Client: Which surface does the nanobody cover on this target, an IrrE N-terminal-like domain-containing protein from Brevibacterium? The sequence may be just one domain of it.

Target: MKNLFALAESKGIKVQEVQLRAFRGFYVKEVKIIVVSSLLNTAQKRTTLAHELGHAHYGDEAVLDQPMHEWQERRADEWAAQFLIAPQQYAEAESLHGPHPGAIAQHLNVTRELTEVWQTLIRKAA

Starting nanobody: QVQLQESGGGLVQAGGSLRLSCAASGNISPDDFDGWYRQAPGKEREFVAAILNEDLIVYADSVKGRFTISRDNAKNTVYLQMNSLKPEDTAVYYCASLPYKYWGQGTQVTVSS

Predicted complex (target, then binder):
Amino acid sequence: MKNLFALAESKGIKVQEVQLRAFRGFYVKEVKIIVVSSLLNTAQKRTTLAHELGHAHYGDEAVLDQPMHEWQERRADEWAAQFLIAPQQYAEAESLHGPHPGAIAQHLNVTRELTEVWQTLIRKAA
Amino acid sequence: QVQLQESGGGLVQAGGSLRLSCAASGNISPDDFDGWYRQAPGKEREFVAAILNEDLIVYADSVKGRFTISRDNAKNTVYLQMNSLKPEDTAVYYCASLPYKYWGQGTQVTVSS
Repeated sequence: MKNLFALAESKGIKVQEVQLRAFRGFYVKEVKIIVVSSLLNTAQKRTTLAHELGHAHYGDEAVLDQPMHEWQERRADEWAAQFLIAPQQYAEAESLHGPHPGAIAQHLNVTRELTEVWQTLIRKAA
Repeated sequence: QVQLQESGGGLVQAGGSLRLSCAASGNISPDDFDGWYRQAPGKEREFVAAILNEDLIVYADSVKGRFTISRDNAKNTVYLQMNSLKPEDTAVYYCASLPYKYWGQGTQVTVSS
């Protein structure tokens, strides 16, 4: 996996770990800060930081329109899945553990949810 | 659902001060990263300041040193103390609860020269 912190630094984005109880993280474009919850495990932190870097990649801003917000969230997840999960790594994990997203996620050190996003992307591309 | 109500706006002379308040009610999150945005006529909405807790406060460069954001957790209220006001600060000021799910109705601040 490429260093997510190096990517953030290259974009001038500060990453801060702060205790969050309800959210895993968020991105504030105007001041180029990503906050990641200090309560997360390593797979969750990797996945969350990649997700927020997805927002940074697309230049996402807060929106009031719920369908637009949901679309922003979906594409940030898709970006994170493609950034963190190489097809060769996925194929190796699947050959070892079967197509079970939980076991694959543990092998890849990402969340189950992100693995499911990746699986959906491959299904659409096929 | 969170309801946000701004108050404290008005007309003030350049160099003067105002204090804005944002009172939150409803299903308040412990992770509220509450902030202020502003929008002048014909311009895009602009970030002003946000506070999560005492260790994470962020200001836009245009207001650093003049504005101070604070929070009273007992009242679920966020304050924006605006000093050394300039005509360029004239705008509708909106309170927001991050991750930008809820907005107040806005309060007008007008700074006359």

Consultant: It covers a largely hydrophobic set of strands, including target V18 and F26, the loop from Q19 to F23, and another loop around A62. Numbering is sequential along each chain, without an antibody scheme. All structures and outcomes here are computed, so real binding may differ.

Client: What happens with binder mutations S29L, L52I, L56F and Y100L together?

Consultant: Beforehand, S29 grazes target A22 and F23, L52 contacts V18 and L20, L56 brushes Q16, V18 and V35, and Y100 rests on A62. Predicted affinity is essentially unchanged, so the starting design stays. The pose shifts, with I52 reaching target F26 and V35, F56 meeting Q16, V18 and I33, and L100 adding H69. Gains and losses may cancel.

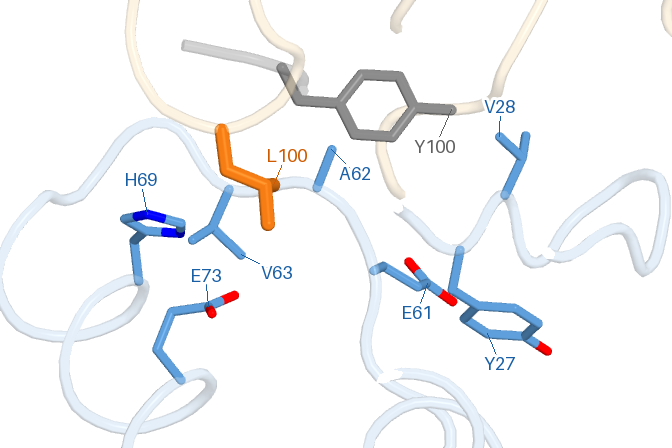
Binder Y100L near target A62 and H69, with the old side chain gray, the new one orange and target residues blue. Only one of the repeated predictions is pictured each time, with dashes for its possible hydrogen bonds; the description keeps to bonds found in a majority of the models.

Client: What about P99G and Y100K in CDR3?

Consultant: P99 lies against target F23, and Y100 against A62. Predicted binding is weaker, with no reliable pose. Glycine may loosen the loop, while lysine brings charge to a nonpolar contact.

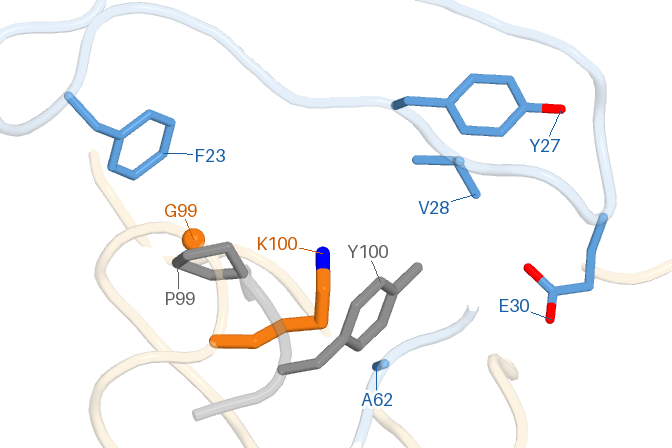
P99G and Y100K near target F23 and A62.

Client: And L52I with L98H?

Consultant: L52 touches target V18 and L20, while L98 only skims F23, F26 and V28. Predicted affinity increases, making this the best design so far. In a shifted pose, I52 meets target F26 and V35, H98 settles against F23, and binder D32 gains a hydrogen bond to the R21 backbone. The fit may be closer, though neither mutation is isolated.

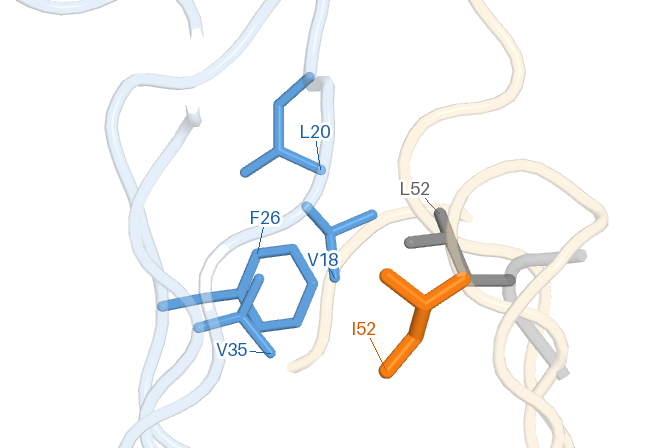
L52I among target V18, L20, F26 and V35.

Client: From there, what do F33L and H98L do?

Consultant: F33 sits against target F26, and H98 against F23. The design scores below the best so far. L33 still touches F26, but L98 hardly reaches F23, and binder D32 loses its bond to R21. Removing two rings may loosen the fit on this aromatic patch.

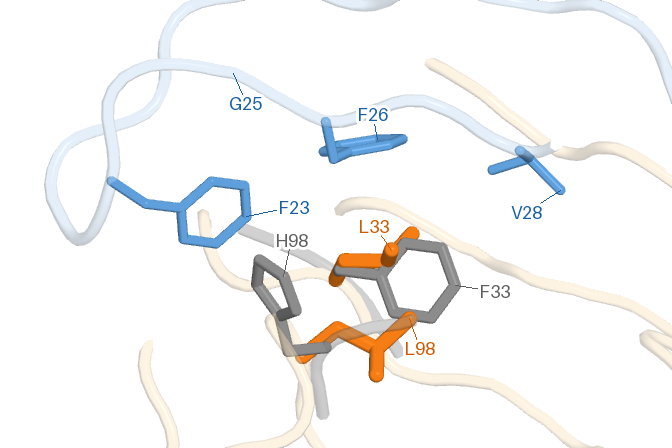
F33L and H98L near target F23 and F26.

Client: How does P99F fare alone?

Consultant: In the current pose, P99 touches target F26. The modelled interface improves, and the mutation is carried forward. F99 spans target F23, F26 and Y27, probably because a broad, flat ring can engage several aromatic residues at once.

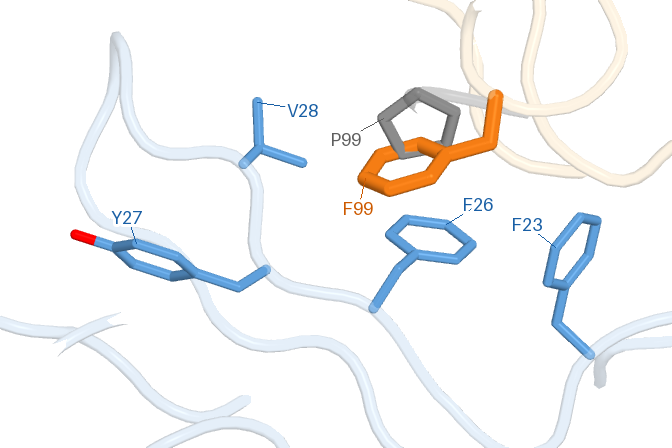
P99F beside target F23, F26 and Y27.

Client: What if CDR1 takes D31S and D32S?

Consultant: The D31 backbone hydrogen-bonds to target R21. D32 nestles against L20 through F23 and bonds to the backbone of R21, A22 and F23. Predicted affinity decreases sharply, and no dependable pose emerges. A carboxylate can accept hydrogen bonds from several backbone NH groups, which short, neutral serine probably cannot match.

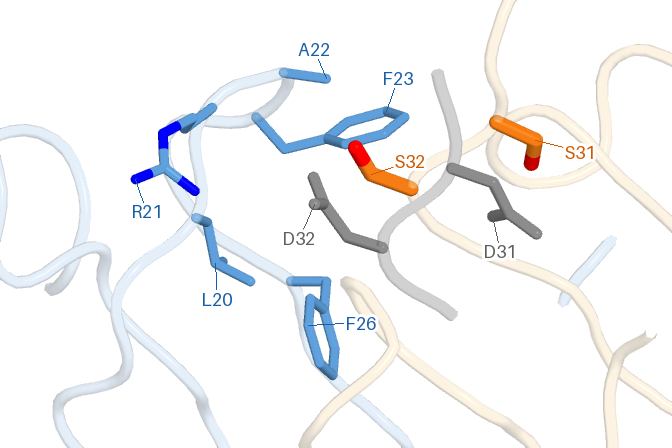
D31S and D32S at the target loop from L20 to F23.

Client: And D32L with L56I?

Consultant: D32 holds that same loop, and L56 covers target Q16 and V18. This is a much poorer predicted binder. I56 keeps both contacts, but L32 has no stable partner, and binder D31 moves onto L20 and R21. Leucine resembles aspartate in shape but has no side-chain hydrogen bonding, the likely problem.

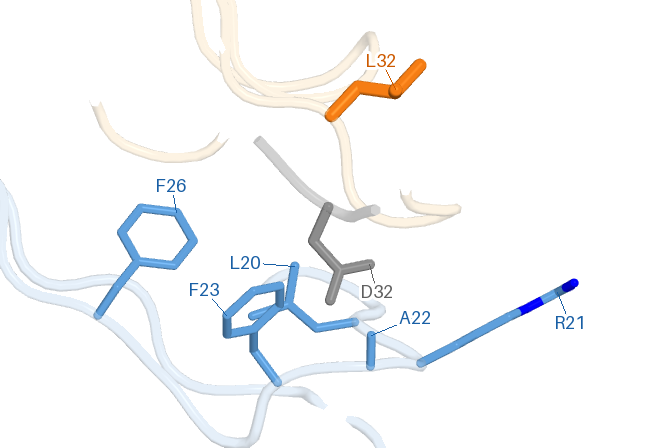
D32L beside target R21, A22 and F23.

Client: What comes of D32E, Y59H, F99M and Y100T?

Consultant: D32 binds the target loop, Y59 grazes V31, F99 spans the three aromatics, and Y100 touches A62. The design scores far below the best so far. E32 keeps backbone bonds to R21 and A22 but loses F23, and M99 loses Y27, while H59 and T100 retain the old contacts. Glutamate may be too long, though the mutations cannot be separated.

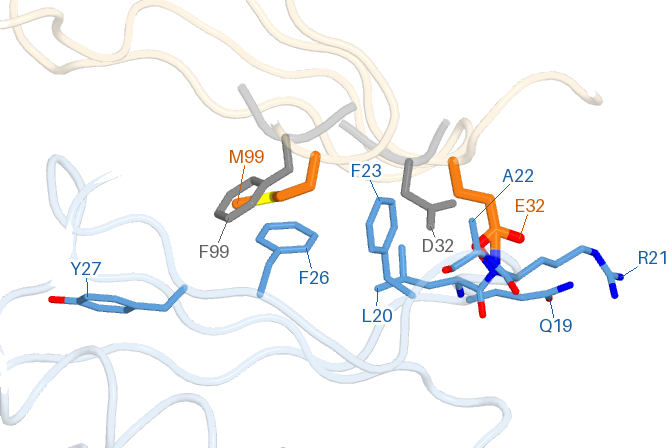
D32E and F99M near target R21, A22, F23 and Y27.

Client: What does F99V do by itself?

Consultant: It replaces the ring lying on target F23, F26 and Y27. Predicted binding is much weaker. V99 keeps the first two but misses Y27, presumably for lack of reach. Binder E44 also ends up near the like charge of target E61.

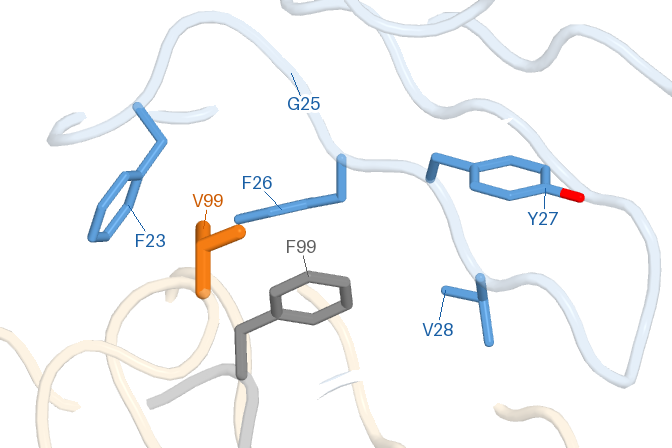
F99V near target F23, F26 and Y27.

Client: And F99I?

Consultant: The same three aromatic contacts are involved. Predicted affinity decreases, though less than with valine. I99 also misses Y27, and the pose shifts, with binder D31 displacing D32 at target L20 and R21. Hydrophobicity alone seems insufficient here.

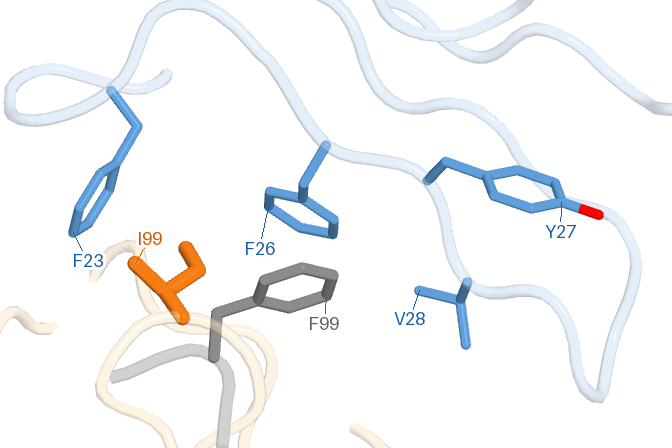
I in place of binder F99, with target F23, F26, Y27 and V28.

Client: How about D31Q, D32W, F33I and V58M?

Consultant: D31 and D32 bond to the target loop, F33 contacts F26, and V58 contacts V31. The modelled interface deteriorates severely, leaving no trustworthy pose. Bulky tryptophan probably cannot replace the aspartate's hydrogen bonds, though the other mutations may contribute.

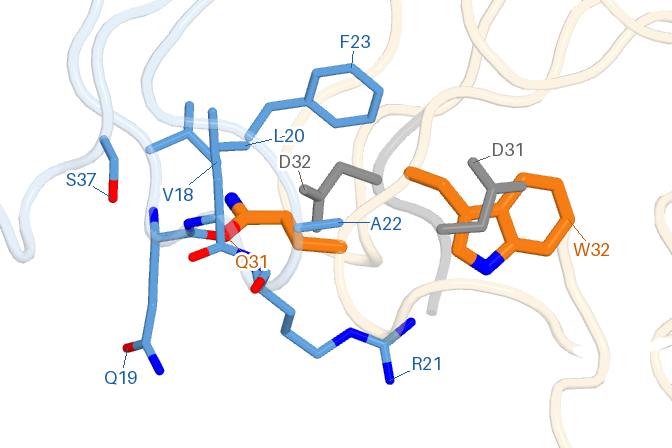
D31Q and D32W near target L20 through F23, with the variant laid onto the earlier pose.

Client: What of D31N, I52N, L56T and Y100R?

Consultant: D31 bonds through its backbone to target R21, I52 touches F26 and V35, L56 covers Q16 and V18, and Y100 meets A62. Predicted affinity decreases steeply, and the placement becomes uncertain. Polar groups at positions 52 and 56 plausibly suit the hydrophobic strands poorly.

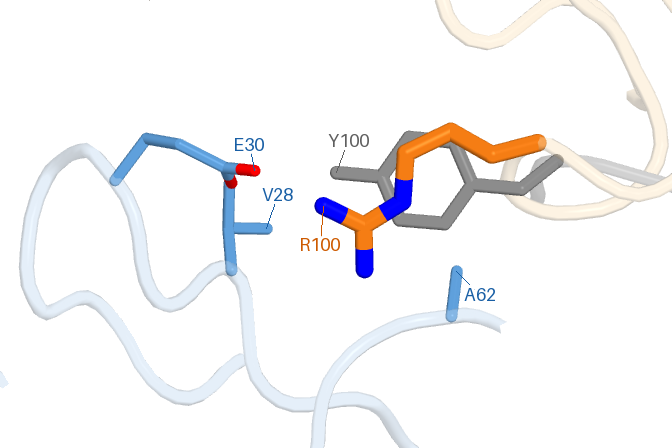
Y100R near target V28, E30 and A62, with the variant overlaid on the earlier pose.

Client: What does L56S do alone?

Consultant: L56 lies across target Q16 and V18. The result is a far poorer predicted binder, without a convincing pose. Serine is small and polar, so it likely leaves V18 uncovered. Even this modest contact appears important.

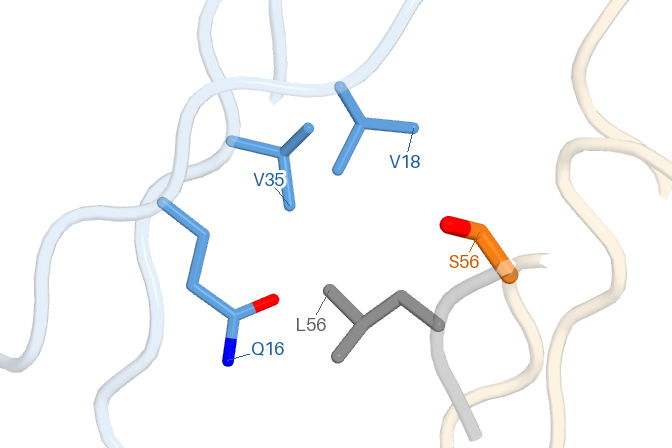
L56S near target Q16, V18 and V35.

Client: And I57T with V58L in CDR2?

Consultant: I57 has no lasting target contact, and V58 touches V31. Predicted binding is stronger, so both mutations join the best design so far. T57 still has no partner, while L58 reaches target V28 as well as V31, and binder F33 also gains V28. The longer side chain may fill this hydrophobic patch better, though its effect is not isolated.

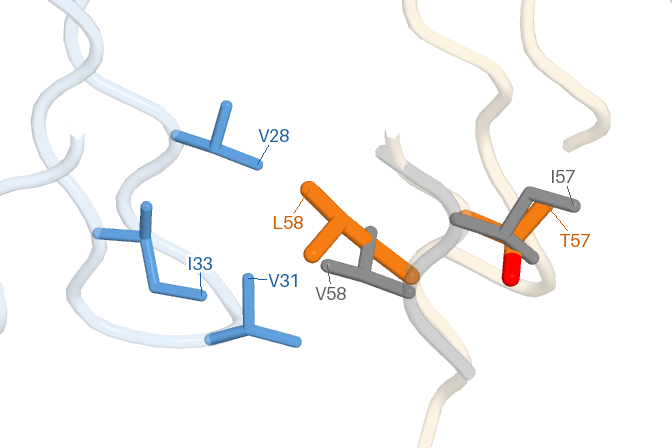
I57T and V58L near target V28, V31 and I33.

Client: What follows from F33P, I52V, Y59W and H98L?

Consultant: F33 now contacts target F26 and V28, I52 contacts F26, and Y59 and H98 only brush V31 and F23, respectively. The modelled interface deteriorates greatly. The pose shifts, P33 trades V28 for F23, V52 keeps F26, and L98 drifts off the target. Binder D32 loses L20 and R21, perhaps because the neighbouring proline reshapes CDR1.

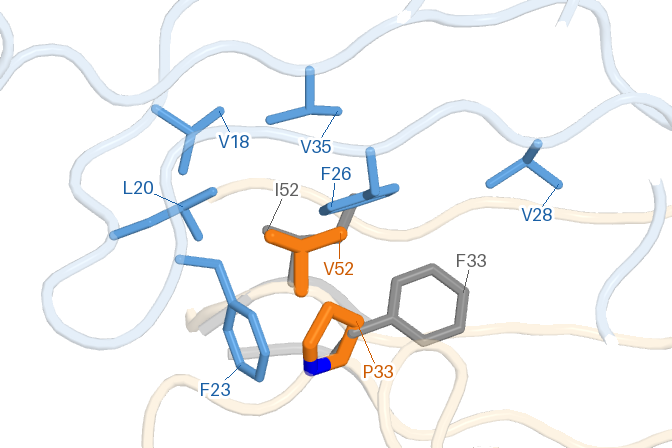
F33P and I52V near target F23, F26 and V28.

Client: How does K101R compare?

Consultant: K101 has no consistent contact with the target. The design scores about level with the best so far and is not kept. R101 merely grazes target L64 and Q66, probably too lightly to matter.

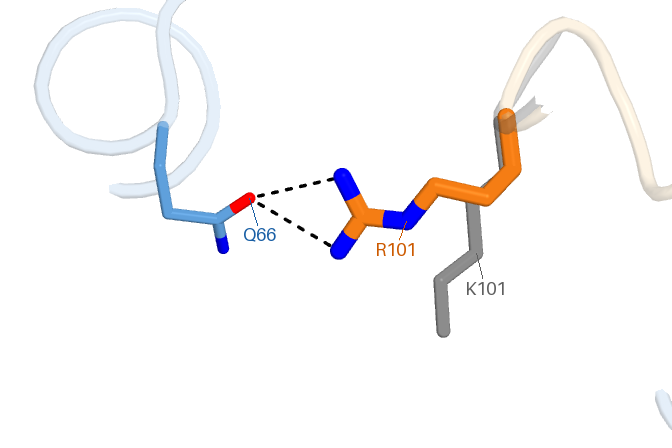
K101R near target Q66.

Client: What about S29L, D31K, Y100L and K101R together?

Consultant: S29 and K101 have no regular partners, the D31 backbone bonds to target R21, and Y100 rests on A62. Predicted affinity increases, and all four are kept. L29 and K31 make no persistent contact, L100 stays on A62, and R101 skims L64. Elsewhere, binder P30 gains target A22 and I52 gains V18 and V35, while F33 loses V28 and L58 loses V31. The contacts offer no clear explanation.

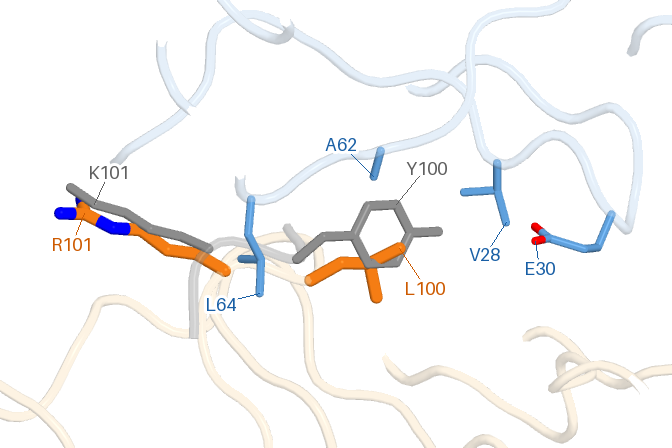
Y100L and K101R near target A62 and L64.

Client: And D32P, F33W, I52L and N53I?

Consultant: D32 grips the target loop, F33 touches F26, I52 contacts V18, F26 and V35, and N53 hydrogen-bonds to the Q19 backbone. Predicted binding is far weaker, and no pose is credible. Losing both polar side chains that bond to the target backbone is a plausible cause.

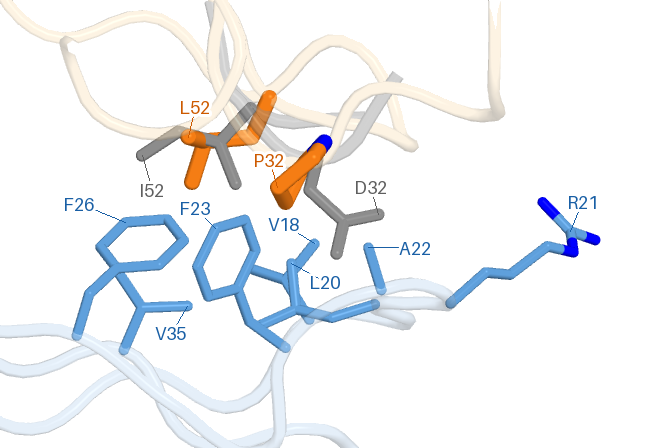
D32P and I52L near target V18, R21, F23 and F26, with the variant laid onto the earlier pose.

Client: Which design is best overall?

Consultant: The one carrying S29L, D31K, L52I, I57T, V58L, L98H, P99F, Y100L and K101R. It is a far better predicted binder than the start, with a confidently modelled interface.

Its sequence: QVQLQESGGGLVQAGGSLRLSCAASGNILPKDFDGWYRQAPGKEREFVAAIINEDLTLYADSVKGRFTISRDNAKNTVYLQMNSLKPEDTAVYYCASHFLRYWGQGTQVTVSS

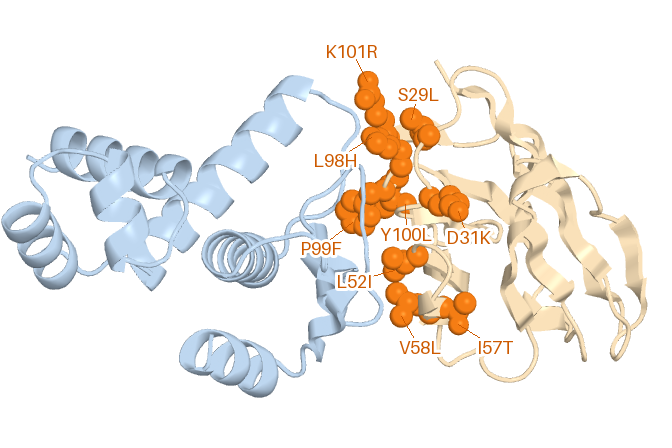
The final complex, with the target pale blue, the binder pale orange and side chains that differ from the start as orange spheres.

Client: So what does this target want from a binder?

Consultant: The predictions favor a polar anchor beside broad hydrophobic packing. Binder D32 supplies the anchor, bonding to the backbone of target R21, A22 and F23, and N53 adds a bond to Q19. Every design replacing D32 scores far lower, although each includes other mutations.

Single mutations give the clearest evidence: position 99 favors phenylalanine across target F23, F26 and Y27, and position 56 favors leucine over serine on Q16 and V18. With less individual support, the predictions also favor the rings of binder F33 and H98 on target F26 and F23, and the aliphatic I52 and L58 on the strands. Binder F47 covers target E30 and V31, and position 100 accepts tyrosine or leucine on A62.

They argue against replacing D32, putting valine or isoleucine at 99, or bringing small polar side chains onto the hydrophobic strands.